Engineer: The target is an SLH domain-containing protein: MKKLLCALLLGSLLMTPTFANDLGGDFLEFLANDERVAKNTWLEYSSDQSVVDFLHSIGMTKFPKLNDFLPNNLITRAEASKFFVKFAEQQGLARKVNDEAACSFSDIEKYQKLDLYQTMLQSCQYGLFNGSEGKFNPDGNLTNGEAIAVLIRMIEGKKLDESSELHWSLAYLKKVKEARLILNQLATAGETNIQPLNQKINRIDMGRLFEGVNYKKNLEKKIADFLR

The starting design is a 79-residue minibinder: MTKKERYIEELDDLFKRLLRLAIKMKRSGKDVSGVSELVPKVVNLENRLEFSADDDDPDLNKKAEKAIKEAEKFLEENE

Predicted complex (target, then binder):
């Protein structure tokens, strides 16, 4: 019964159509929620070179070799804004969320003649990097909590609830765990262990988040195409 | 056909066979957890091979061979 299986999961982090039926919906929901799937296959860590191969193949880096990519360097919020804007556009996830007037920052003028100036503003217009108290903090190193928050805002097209007294990014952590997009350093993070969310992310682990989104989208597309 | 292309084609074939088996098992009221484990593994390795710069990557080849053997064994036991 090929047409009974056109269902796609509700609550997927990827922007796929939702099809509900008894067979297809249950099977796709089972795949999305099975911890064995998450542990063994969904984010089975690629080698660092494989992550760079992916990024290079989609035009996110000019450097095909790991050592030239500088995988262990921390990444600033300004640099990250460029990566996230490019990835959002490449994935068809770039959506106007904020007006230009809402994206005014007092601390980015020194970038005015650089491409980073425009990508910081674009990242805010896409609802990715929203800043705080009129500041972008462009030279600050990106944290794990910030990286997963930006990733989820890109996928969902909106902010999540940031009101937790424990840590503002906890809603985003829940979403990346549900999607099996979790980094190894965040595996033990939660309400009783918030410190990994404040640790800085390096360039290769940010690229790993992008690889994970791409693989999840491709898996869902292949299943949907087969079921049609 | 390169070595990489042969693995991709074989993994894609296994993906289709695993999904057909899952549909059959679900209709029979059987547990599909084994298939749910294998399908993402097969697809992720296919995708990694597609993005690899090398036509012959020993690490990816080893992972592909292992996944193919796992999927074939599961299919033999359950088809």
């Amino acid at each position: 019964m090929k047409k009974l299986l056109c269902a796609l999961l509700l609550g997927s982090l990827l922007m796929t159509p939702t099809f509900a039926n008894d067979l297809g919906g249950d099977f796709l929901e089972f795949l999305a929620n099975d911890e064995r799937v998450a542990k063994n296959t969904w984010l089975e860590y690629s080698s660092d070179q494989s992550v760079v191969d992916f990024l290079h193949s989609i035009g996110m880096t000019k450097f095909p070799k790991l050592n030239d990519f500088l995988p262990n360097n921390l990444i600033t919020r300004a640099e990250a804004s460029k990566f996230f804007v490019k990835f959002a556009e490449q994935q068809g996830l770039a959506r106007k969320v904020n007006d230009e007037a809402a994206c005014s920052f007092s601390d980015i003028e020194k970038y005015q003649k650089l491409d980073l100036y425009q990508t910081m503003l674009q990242s805010c217009q896409y609802g990715l990097f929203n800043g705080s108290e009129g500041k972008f903090n462009p030279d600050g190193n990106l944290t794990n909590g910030e990286a997963i928050a930006v990733l989820i805002r890109m996928i969902e097209g909106k902010k999540l609830d940031e009101s937790s007294e424990l840590h503002w990014s906890l809603a985003y952590l829940k979403k990346v765990k549900e999607a099996r997009l979790i980094l190894n350093q965040l595996a033990t993070a939660g309400e009783t262990n918030i410190q990994p969310l404040n640790q800085k992310i390096n360039r290769i682990d940010m690229g790993r988040l992008f690889e994970g989104v791409n693989y999840k989208k491709n898996l869902e597309k292949k299943i949907a195409d087969f079921l049609r | 056909m390169t070595k990489k292309e042969r693995y991709i084609e074989e993994l894609d074939d296994l993906f289709k066979r695993l999904l057909r088996l899952a549909i059959k098992m679900k209709r029979s009221g059987k547990d599909v957890s084994g298939v749910s484990e294998l399908v993402p593994k097969v697809v992720n390795l296919e995708n990694r091979l597609e993005f690899s710069a090398d036509d012959d990557d020993p690490d990816l080849n080893k992972k592909a061979e292992k996944a193919i053997k796992e999927a074939e064994k599961f299919l033999e036991e359950n088809e």

How does it sit?

Analyst: Two helices meet the target. On the first, Phe15 and Leu19 rest against target Ile223 and Phe226. The second runs from target Phe30 past Leu219 and Tyr215 to Phe54. Binder Asp12 and Glu46 both form salt bridges with target Lys222. All structures and binding changes here are predictions, not measurements.

Engineer: What does F15I/L19A/A22V do?

Analyst: It ranks far lower. The original residues cover target Phe27, Lys222, Ile223 and Phe226, while the variant has no reliable placement. Shrinking two hydrophobic side chains may hollow out that patch, though the mutations aren't separated.

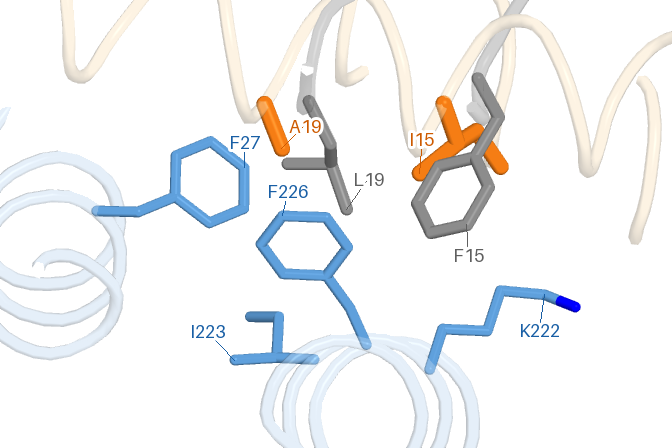
L19A and F15I near target Phe27, Ile223 and Phe226, with old side chains gray, new ones orange and target residues blue. Only one of the repeated predictions is pictured each time, with dashes for its possible hydrogen bonds; the text counts only contacts that most of the models share.

Engineer: And K41Q, on the second helix?

Analyst: The ranking is essentially unchanged. Binder Lys41 only grazes target Asn40, and glutamine finds no steady partner, so little seems at stake. The starting design remains the baseline.

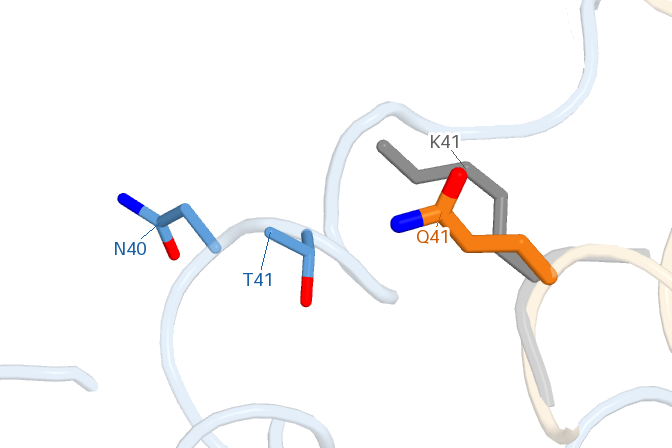
K41Q beside target Asn40 and Thr41.

Engineer: How about F15Q/S36N/R48K?

Analyst: That is predicted to diminish binding sharply. Besides Phe15, it replaces binder Ser36, hydrogen-bonded to target Asp34, and binder Arg48, bonded to target Ser46 and the Glu44 backbone. The resulting complex is too uncertain to show which change matters.

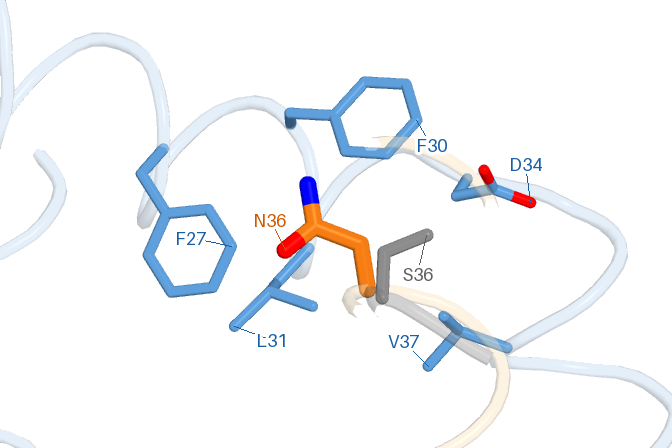
S36N laid onto the baseline pose, near target Phe30 and Asp34.

Engineer: What about F15R alone?

Analyst: It ranks far lower, with no dependable pose. Binder Phe15 lies against target Lys222, Ile223 and Phe226. Arginine would bring positive charge into a greasy site beside a lysine, which probably explains the drop.

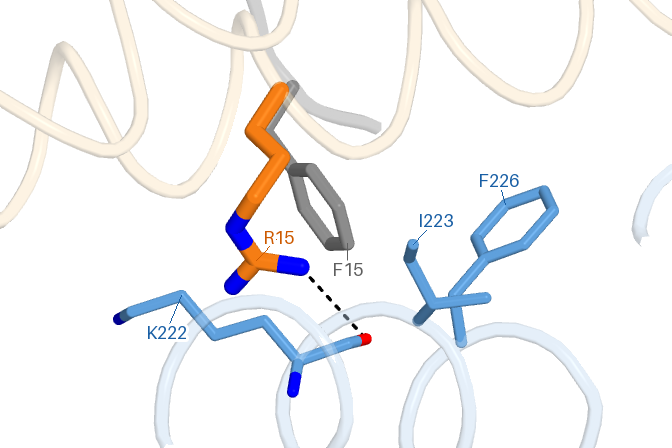
F15R among target Lys222, Ile223 and Phe226.

Engineer: What happens with V39E/F51E?

Analyst: Predicted binding diminishes greatly. Binder Val39 brushes target Leu219, whereas glutamate makes no lasting contact. At binder position 51, glutamate still meets target Phe54 and Ser57 and bonds to Asn214, but loses Tyr215. Contacts with target Phe30 and Arg36 also disappear. Putting charges near hydrophobic surface may cost more than the new bond repays.

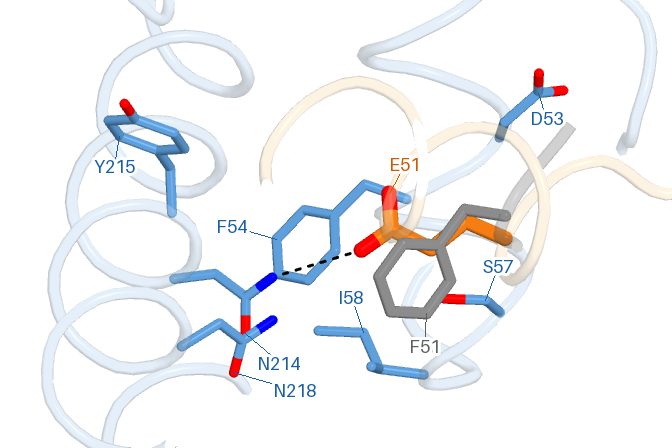
F51E near target Phe54, Ser57, Asn214 and Tyr215.

Engineer: And R48Q?

Analyst: It ranks higher and becomes the baseline. The arginine reaches target Glu44, Ser46 and Tyr215; glutamine instead hydrogen-bonds to the Tyr45 backbone and rests on Ser50. Binder Asn47 gains a bond to target Asn218, although two contacts with target Arg36 fade. A shorter, neutral side chain seems to fit better here.

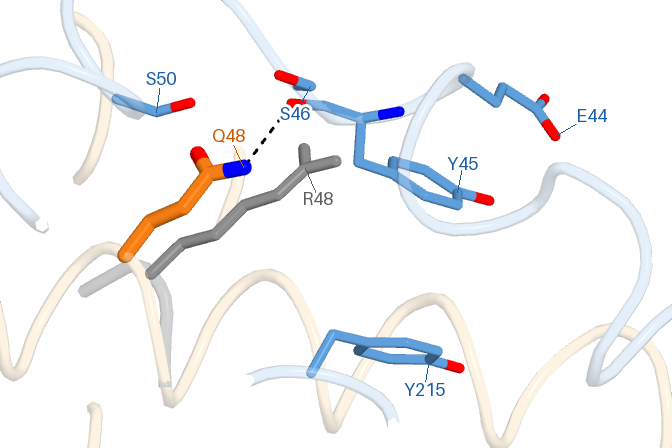
R48Q with target Glu44, Tyr45, Ser46 and Ser50.

Engineer: Where does K41R/N44P/E46Q land?

Analyst: It ranks lower than the new baseline. Binder positions 41 and 44 keep their contacts with target Tyr45, and proline adds Trp42, but the salt bridge from binder Glu46 to target Lys222 is gone. Proline also tends to disrupt helices, so either could contribute.

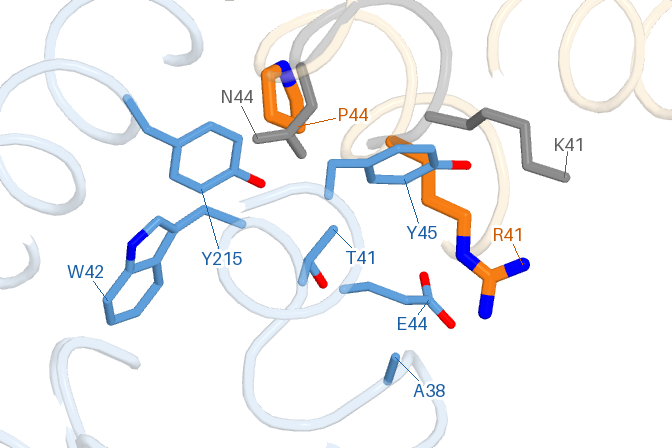
N44P and K41R near target Trp42, Tyr45 and Tyr215.

Engineer: What does K16W/P40V give?

Analyst: A far lower rank. In the baseline, binder Lys16 lies along target Phe226, and binder Pro40 meets target Val37 and Thr41. The variant cannot be placed reliably, so its contacts offer no explanation.

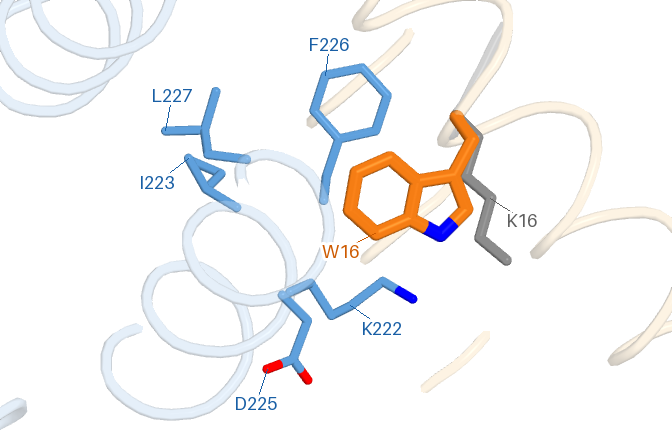
K16W overlaid on the baseline pose, near target Asp225 and Phe226.

Engineer: And F15Y/L19M?

Analyst: This trial is predicted to diminish binding steeply, and no trustworthy pose emerges. Binder Phe15 and Leu19 share target Ile223, with the leucine also reaching Phe27 and Phe226. That patch may be too closely fitted for an added hydroxyl or a more flexible chain.

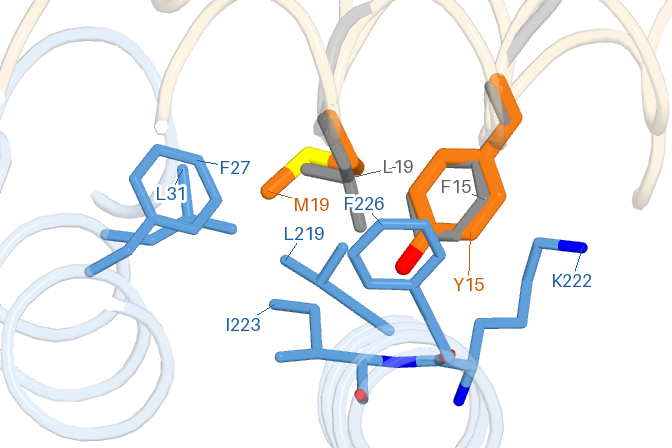
L19M and F15Y laid onto the baseline pose, with target Phe27, Ile223 and Phe226.

Engineer: How does V39F/F51L fare?

Analyst: It ranks lower. Binder Phe39 reaches target Leu219 and Ile223, but binder Phe15 loses its contact with that isoleucine, suggesting competition for space. Binder Leu51 keeps target Asp53 and Phe54 while giving up Ser57, and the bond to target Asn218 disappears.

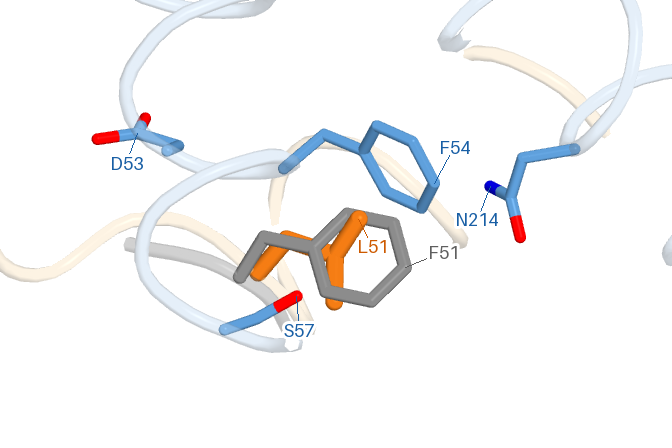
F51L beside target Asp53, Phe54 and Ser57.

Engineer: What about R27K, on the first helix?

Analyst: It ranks about level and isn't kept. Lysine settles against target Leu23, which arginine only skims, but the charge is the same and the extra contact apparently adds little.

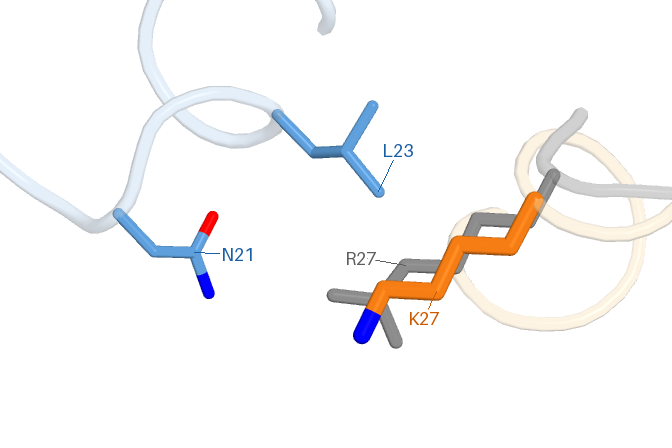
R27K near target Asn21 and Leu23.

Engineer: And D12E/I23V/Q48E?

Analyst: That ranks far lower, without a credible pose. It alters the binder's Asp12 salt bridge, its Ile23 contact with target Leu23 and Phe226, and its Gln48 bond to the target backbone. Glutamate cannot donate a hydrogen bond as glutamine does, but any of the three could be responsible.

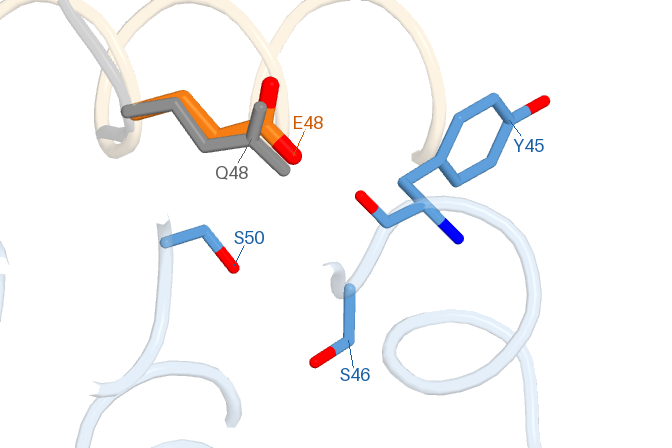
Q48E overlaid on the baseline pose, beside target Tyr45, Ser46 and Ser50.

Engineer: What comes of P40M/F51Y?

Analyst: It is predicted to boost binding, and both mutations join the baseline. Where binder Pro40 touches target Val37 and Thr41, methionine spans Leu31, Val37 and Leu219, and its backbone bonds to Tyr215. Binder Tyr51 keeps the ring's packing and adds hydrogen bonds to target Asn214 and Asn218. Elsewhere, a bond to target Asn40 appears and one to Asp34 goes. Fuller hydrophobic packing and the hydroxyl may both help.

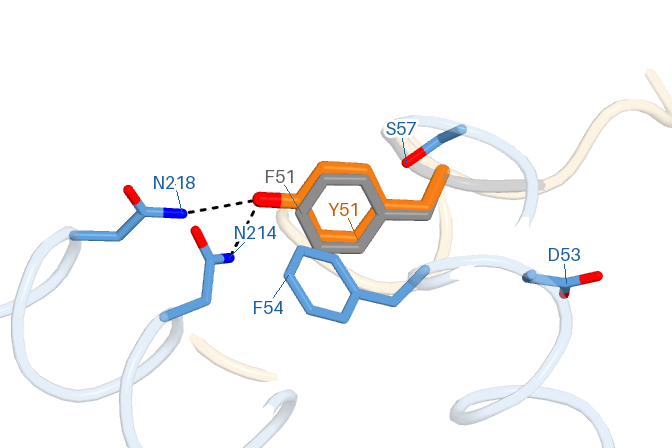
F51Y with target Phe54, Asn214 and Asn218.

Engineer: And S33T?

Analyst: Predicted binding holds steady, so serine stays. Binder Ser33 lightly touches target Phe30, Asp34 and Arg36, while threonine leans on Val37, apparently an even exchange.

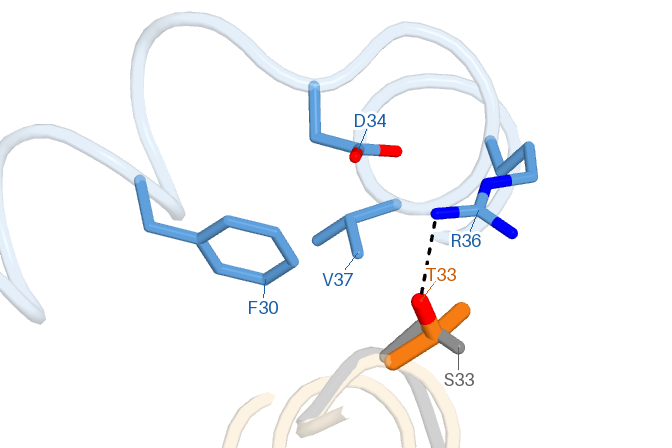
S33T near target Phe30, Asp34, Arg36 and Val37.

Engineer: How does S36A/N44A/Q48M compare?

Analyst: It ranks higher, and all three carry forward. Binder Met48 trades glutamine's hydrogen bond for packing across target Tyr45, Ser46 and Ser50. Binder Ala44 keeps target Tyr215 and adds Trp42, and binder Leu45 now meets target Tyr45. Binder position 36 leaves target Phe27, only brushing Leu31 and Val37, and the bond to target Asn40 is lost. Nonpolar contact around the aromatic rings plausibly outweighs those losses.

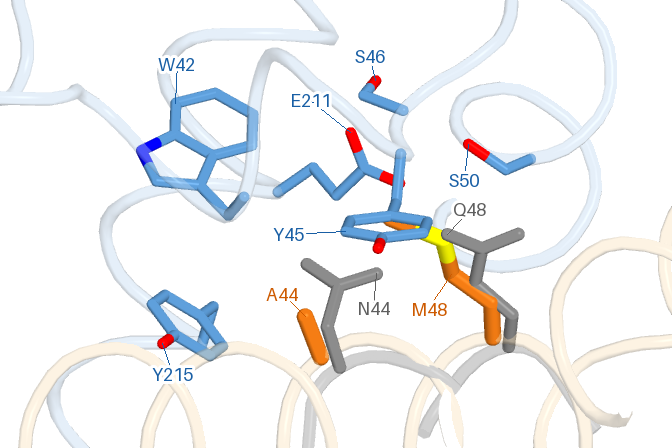
Q48M and N44A among target Trp42, Tyr45, Ser50 and Tyr215.

Engineer: What about E46Q/D55E?

Analyst: The rank hardly moves, and the baseline stands. Binder Gln46 hydrogen-bonds to target Lys222 in place of the salt bridge, while binder loop position 55 has no steady contact either way. This suggests that proline was the likelier problem in K41R/N44P/E46Q, although the baselines differ.

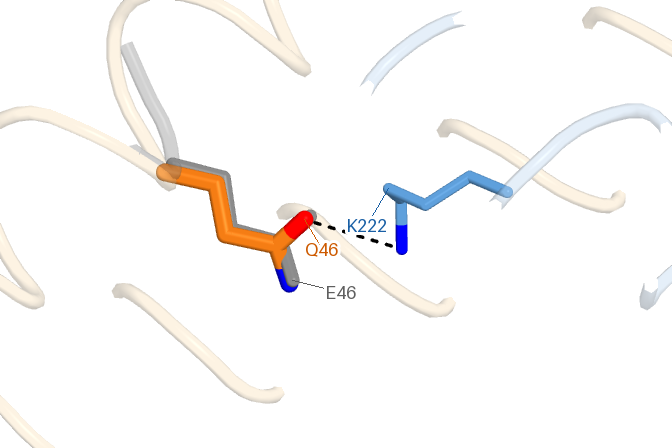
E46Q beside target Lys222.

Engineer: Which design is best overall?

Analyst: The one carrying S36A/P40M/N44A/R48M/F51Y, which ranks far higher than the start and has a confidently predicted interface: MTKKERYIEELDDLFKRLLRLAIKMKRSGKDVSGVAELVMKVVALENMLEYSADDDDPDLNKKAEKAIKEAEKFLEENE

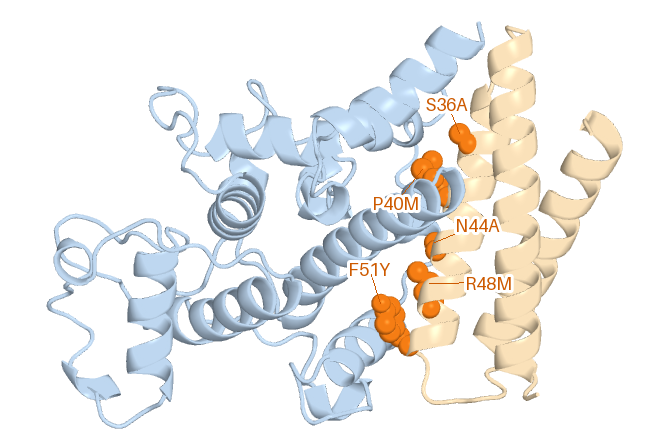
The final complex, with the target pale blue, the binder pale orange and the mutated side chains as orange spheres.

Engineer: So what does this target want from a binder?

Analyst: The predictions favor keeping binder Phe15 and Leu19 against the target's Ile223 and Phe226 patch, with Asp12 and Glu46 flanking target Lys222, though glutamine can serve at 46. Along the binder's second helix, they favor a long hydrophobic side chain at 40, a small nonpolar one at 44, an uncharged one such as methionine at 48, and tyrosine at 51, which both packs and hydrogen-bonds. Most of those preferences come from combined mutations, so individual credit is uncertain.

They argue against replacing Phe15, since every variant doing so ranks far lower. More tentatively, they disfavor acidic side chains at binder positions 39, 48 and 51, extra bulk at 39, and proline at 44.